Scientist: The target is a DUF3303 domain-containing protein from the TACK group: MPTYIYFVLYKLKELSPEEEERARNEWEKITEEWPPEVRLIGVYDHAWGTEYNGIMVLESESMDSFTRFWKWFRDKVRWYVPETRTIIATKR

The starting minibinder is: GDEEEIEDLRREIYRASPDPDVREFVDILVGFYRIAPPAEGAQNFQSILNRVDELEDFLGGSPEVMRLARRLLRRMVRALRRRARRERRRRRRR

Co-folded model of the target and the binder:
Amino acid sequence: MPTYIYFVLYKLKELSPEEEERARNEWEKITEEWPPEVRLIGVYDHAWGTEYNGIMVLESESMDSFTRFWKWFRDKVRWYVPETRTIIATKR
Amino acid sequence: GDEEEIEDLRREIYRASPDPDVREFVDILVGFYRIAPPAEGAQNFQSILNRVDELEDFLGGSPEVMRLARRLLRRMVRALRRRARRERRRRRRR
């Protein structure tokens, strides 16, 4: 069974200081509730060469688990991450 | 063929929904379809199809988008099952 790697290019909404604090607090809750079937490899801000602000790298062994995760995740972060683009690969 | 039908359904969902999250979700499904081993892919897409009603709010609560998503998933399962059968036949001949 292959390991799927997800390169999630993301855009961030410009936030007030109050909104930034809220987003940080919500991120802490998101990481506490994070499903184990999808692993967060890293978050890399200020990506060069794209229109996106950064890249989040994830991995999983299950497409089904990823689709459950994706709905949950987008519902949580949509208000400050208005756009993502996900590239899916397998390791050679 | 199956690939053309799947691409046509992706475009129909794009026309039916302007929501970037719906559009990205469909692109994620198509991405999985293109890279998955056929037997594993068919099994996973069948599982997603079996619970597609749980995605209704994520898909904007749209009956048209739900109908198209079910059709897309059914076509993907069918195509992957055909491909898996062809692979088993080739292995048995060796």

Colleague: All the structures and binding effects here are computed predictions, not measurements.

Scientist: What would you expect from R51L in the binder?

Colleague: Weaker binding, probably. R51, on helix 3, forms a salt bridge with target D64 and hydrogen bonds to target T67 and the D64 backbone. Leucine can make none of these and only rests against target R68. The starting design remains the current lead.

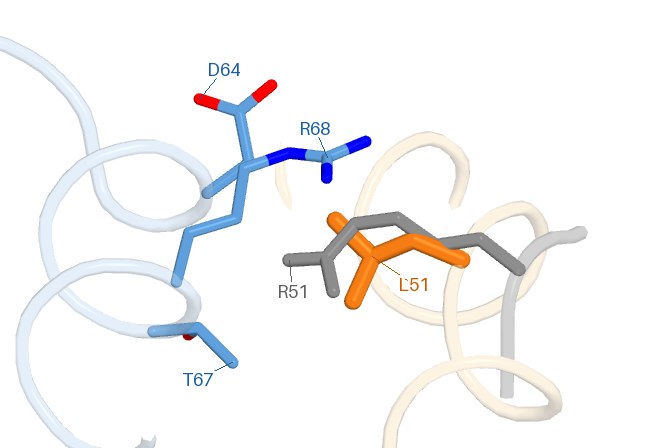
R51L beside target D64, T67 and R68, with the old side chain gray, the new one orange and target residues blue. Only one of the repeated predictions is pictured each time, with dashes for its possible hydrogen bonds; the description keeps to bonds found in a majority of the models.

Scientist: What verdict would you give E24M+L55D?

Colleague: Very unfavourable; predicted binding falls sharply. On helix 2, methionine gives up E24's hydrogen bonds to the target strand at T84, R85 and T86, while D55 loses leucine's contact with target K71. Either loss could contribute.

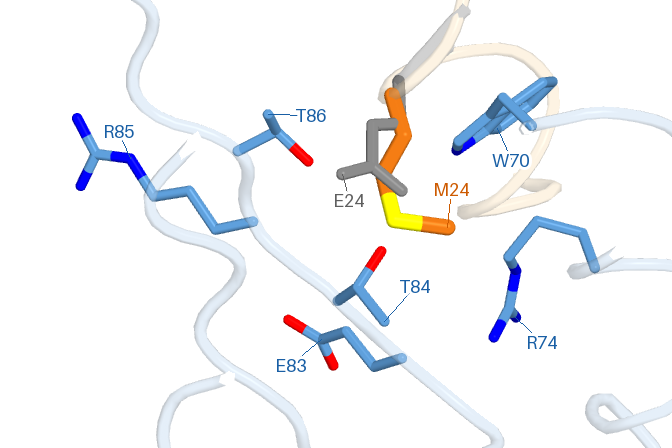
E24M with target W70 and E83 through T86.

Scientist: Does F32L reduce affinity?

Colleague: No, predicted affinity stays about the same. Leucine loses target F66 but still reaches Y4, Y6, M63 and I88, so a smaller hydrophobic side chain seems adequate. The current lead keeps F32.

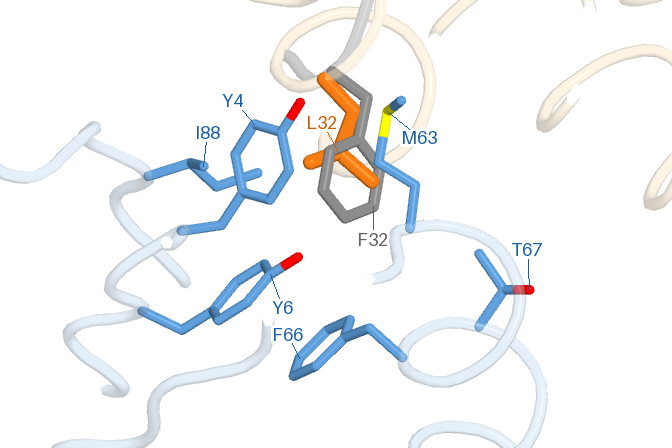
F32L among target Y4, Y6, M63, F66 and I88.

Scientist: What does F32V+N44R+E54R do to the strength of the complex?

Colleague: It is predicted to weaken it greatly. Originally, F32 sits in that hydrophobic patch, N44 hydrogen bonds to target D64's backbone, and E54 grazes target K71. This design cannot be placed reliably on the target, so its contacts offer no explanation.

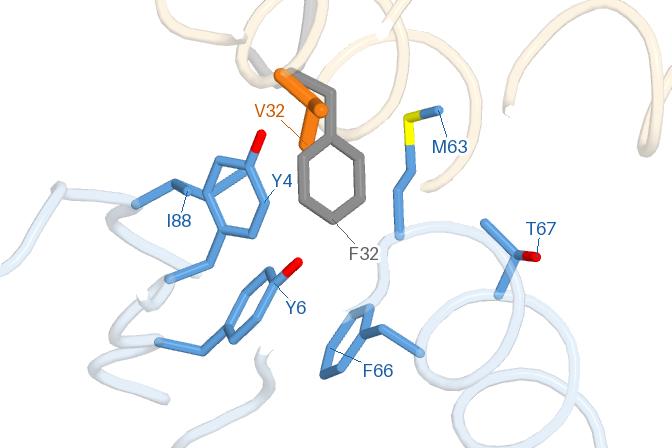
F32V with target Y4, Y6, M63, F66 and I88.

Scientist: So if I introduce E24L+I35M, does binding go down?

Colleague: Yes, predicted binding drops steeply. Leucine cannot supply E24's side-chain hydrogen bonds, and methionine replaces an isoleucine nestled against target Y4, I88, A89 and T90. The modelled arrangement is too uncertain to say what either new residue touches.

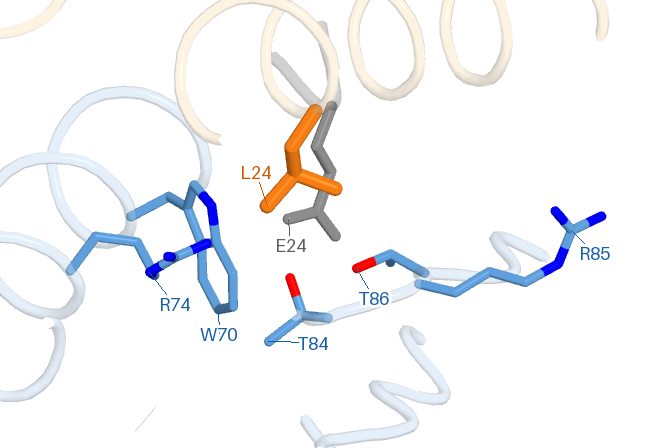
E24L near target W70, T84, R85 and T86.

Scientist: What would you expect from I35F+P37S+R51N?

Colleague: Expect much weaker binding. Of isoleucine's partners, F35 retains only target T90. S37 loses proline's contact with target P2, and N51 holds none of arginine's interactions. The ring may fit poorly at position 35, but this design doesn't isolate it.

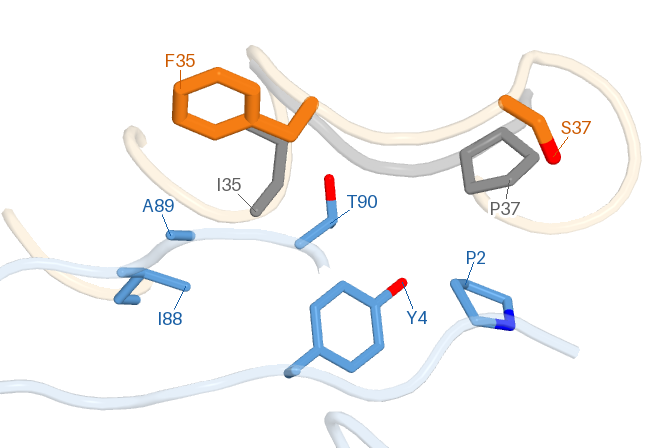
I35F+P37S with target P2, Y4, I88, A89 and T90.

Scientist: What's your verdict on F32S+E40M+F58L?

Colleague: Unfavourable; modelled binding goes down. Small, polar S32 loses the target aromatics Y4, Y6 and F66, a plausible cost. However, position 40 also shifts from target M1 to P2 and Y4, and position 58 trades target R74 for W70.

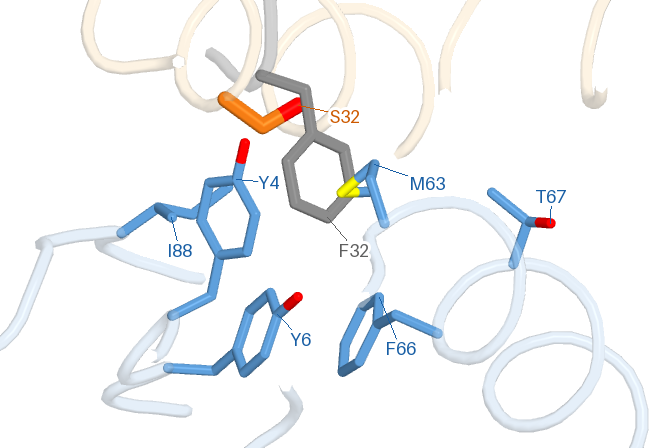
F32S among target Y4, Y6, M63, F66 and I88.

Scientist: Does E24T+F58Q reduce affinity?

Colleague: Yes, the predicted reduction is large. Threonine, although polar, only brushes target W70 and T84 and makes none of glutamate's strand hydrogen bonds. Q58 keeps target K71 but loses the ring's contact with target R74.

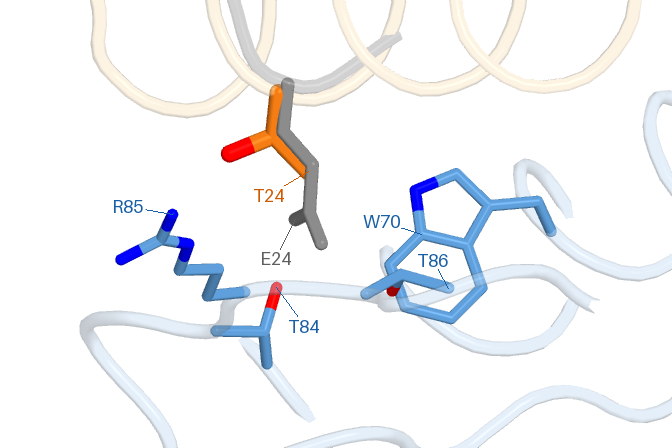
E24T beside target W70, T84, R85 and T86.

Scientist: What does L29V+R51Y do to the complex?

Colleague: Weakens it, by the prediction. Y51 still hydrogen bonds to target D64 but cannot form the salt bridge, which suggests the charge matters. V29 also loses a marginal contact with target T67. The current lead is still the starting design.

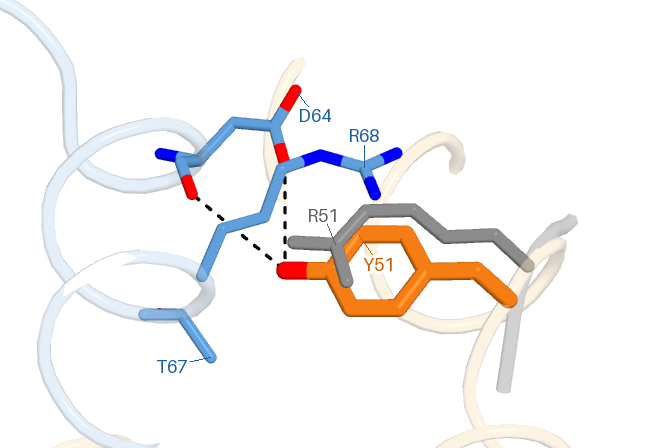
R51Y beside target D64, T67 and R68.

Scientist: If I introduce E24D, does binding go down?

Colleague: No, it is predicted to go up. Aspartate loses target W70 and the hydrogen bond to R85's backbone, but keeps those to T84 and T86 and now sits against T86. Binder P20 also gains contact with target E83. The shorter acid may fit this strand better, and this design becomes the current lead.

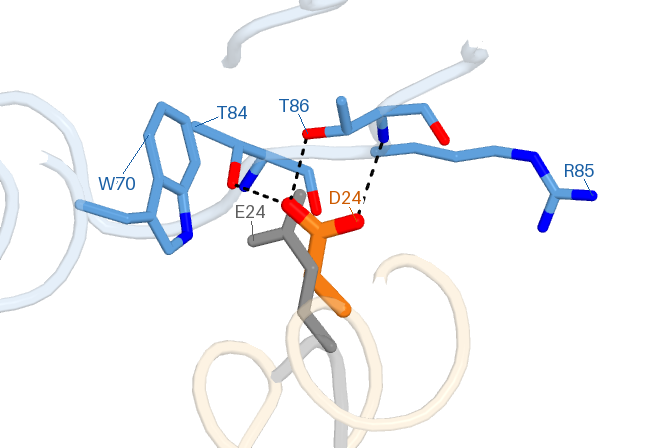
E24D beside target W70, T84, R85 and T86.

Scientist: What would you expect from adding I28Q+N44D+A69L?

Colleague: Stronger binding, probably. Q28 gives up target F66 but stays against W70, T86 and I88, adding a hydrogen bond to T86. D44 keeps target M63 but loses the bond to D64's backbone, and position 69 has no stable target contact either way. The new hydrogen bond may help, though it isn't tested alone. All three mutations join the current lead.

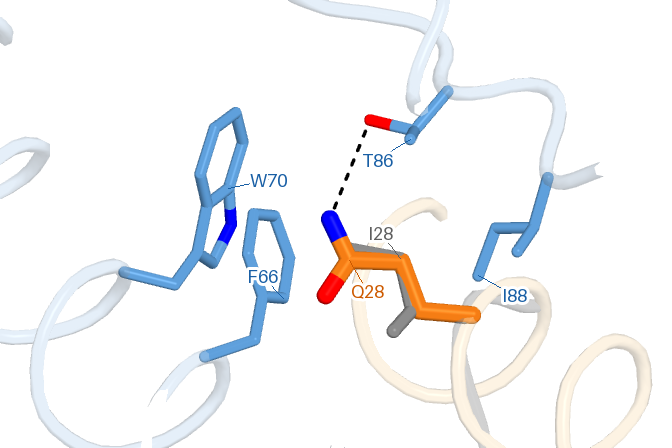
I28Q among target F66, W70, T86 and I88.

Scientist: What verdict would you give E56D?

Colleague: Neutral; computed binding is essentially flat. Neither acid consistently touches the target, and binder L55's lost contact with target K71 appears to cost little. The current lead keeps E56.

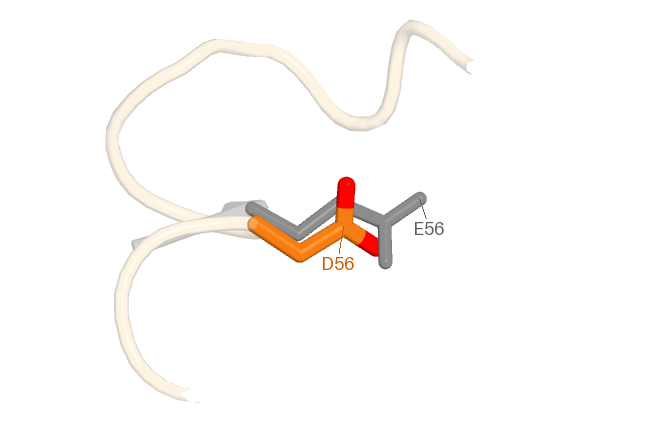
E56D, with no target residue near enough to draw.

Scientist: Does F25E reduce affinity?

Colleague: Yes, predicted affinity falls a long way. F25 lies against target T67, whereas glutamate touches target W70. Binder L55 and F58 also lose target K71 and R74, respectively. A charge probably substitutes poorly for the ring beside this target helix.

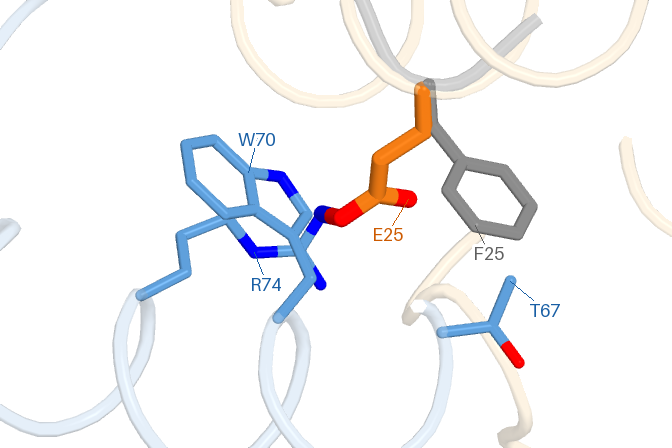
F25E near target T67, W70 and R74.

Scientist: What does D27F+D44E do to the strength of the complex?

Colleague: Strengthens it, in the model. D27 has no stable target partner, while phenylalanine lies across target R85, T86 and I87. The longer E44 keeps target M63 and adds hydrogen bonds to target S62 and the M63 and D64 backbones, possibly capping the start of that helix. Either mutation could be responsible, and both enter the current lead.

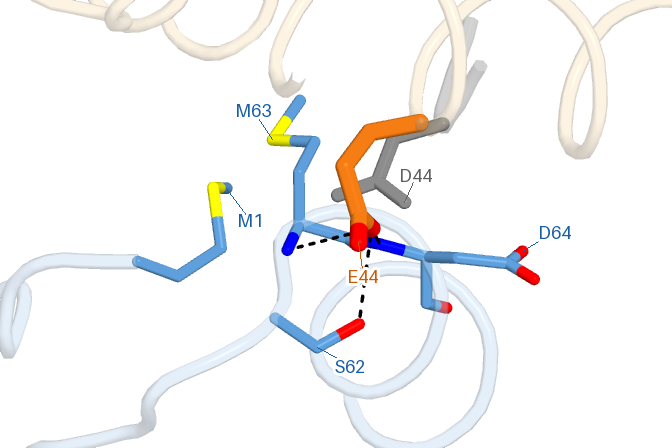
D44E with target M1, S62, M63 and D64.

Scientist: So if I introduce F32L+E40N+R51L, does binding go down?

Colleague: Yes, it is expected to drop. L32 loses target Y6, N40 loses target M1, and L51 loses the polar links to target D64 and T67. Binder E44 also sheds some hydrogen bonds. The earlier single mutations point more to R51L than F32L, although the background now differs.

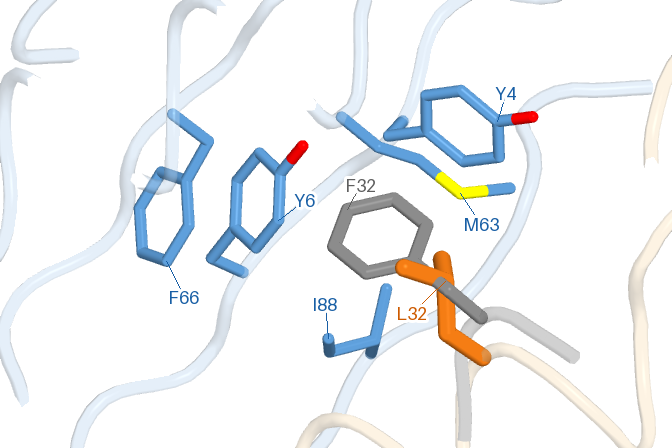
F32L with target Y4, Y6, M63, F66 and I88.

Scientist: What would you expect from D21W?

Colleague: Expect roughly unchanged binding. D21 forms salt bridges with target R74 and R78. Tryptophan replaces them with broad packing, including target W70, F73 and V77, and a hydrogen bond to target V81's backbone. Gains and losses may cancel, and the current lead keeps D21.

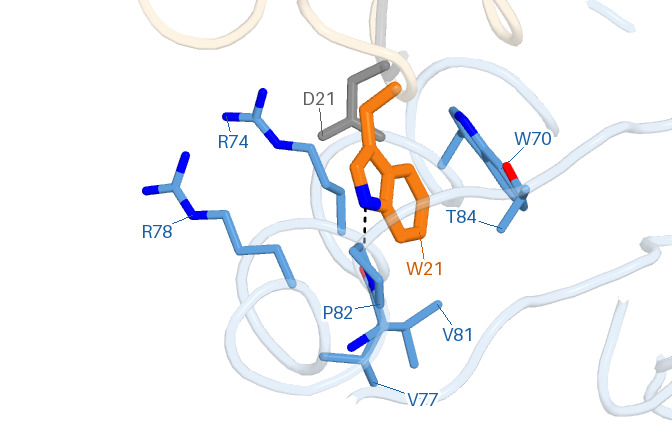
D21W among target W70, R74, V77, R78 and T84.

Scientist: And your verdict on P20H+F27Y?

Colleague: Neutral; predicted binding holds about level. Histidine touches target E83 as proline does, and tyrosine covers target R85, T86 and I87 as phenylalanine does, with no added hydrogen bond. Neither is kept.

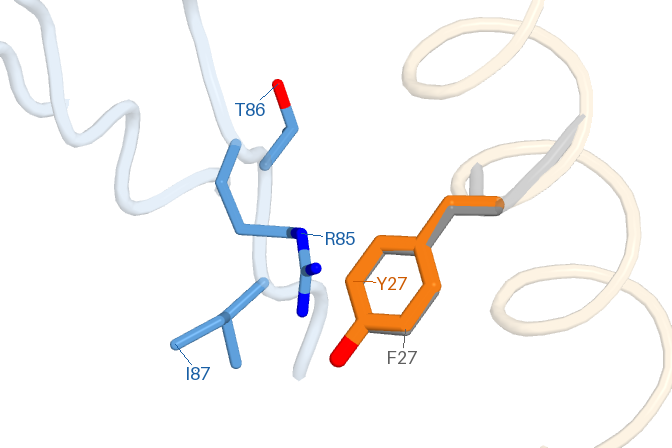
F27Y beside target R85, T86 and I87.

Scientist: Which design is best overall?

Colleague: The one carrying E24D+D27F+I28Q+N44E+A69L. It has a confidently modelled interface and is predicted to bind far better than the start.

Its sequence is: GDEEEIEDLRREIYRASPDPDVRDFVFQLVGFYRIAPPAEGAQEFQSILNRVDELEDFLGGSPEVMRLLRRLLRRMVRALRRRARRERRRRRRR

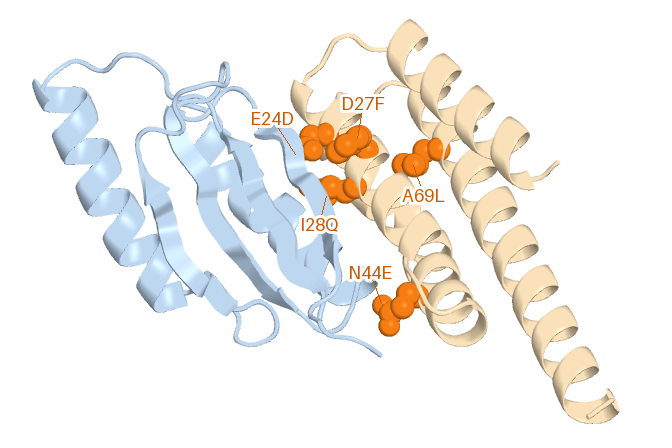
The final complex, with the target pale blue, the binder pale orange and side chains that differ from the start as orange spheres.

Scientist: So what does this target want from a binder?

Colleague: On binder helix 2, the predictions favour a short acid at 24, hydrogen bonded to target T84 and T86. An aromatic ring at 27 and glutamine at 28 also appear to suit that strand, though each improvement comes with other mutations. Hydrophobic packing comes from binder F25, I35, and phenylalanine or leucine at 32. Position 21 accepts either aspartate's salt bridges or tryptophan's packing.

On binder helix 3, they favour arginine at 51, paired with target D64, and probably glutamate at 44, reaching target S62 and the neighbouring backbone.

They argue against glutamate at binder position 25 and leucine at 51. From combined mutations only, they also disfavour uncharged residues at 24, valine or serine at 32, methionine or phenylalanine at 35, and asparagine or tyrosine at 51.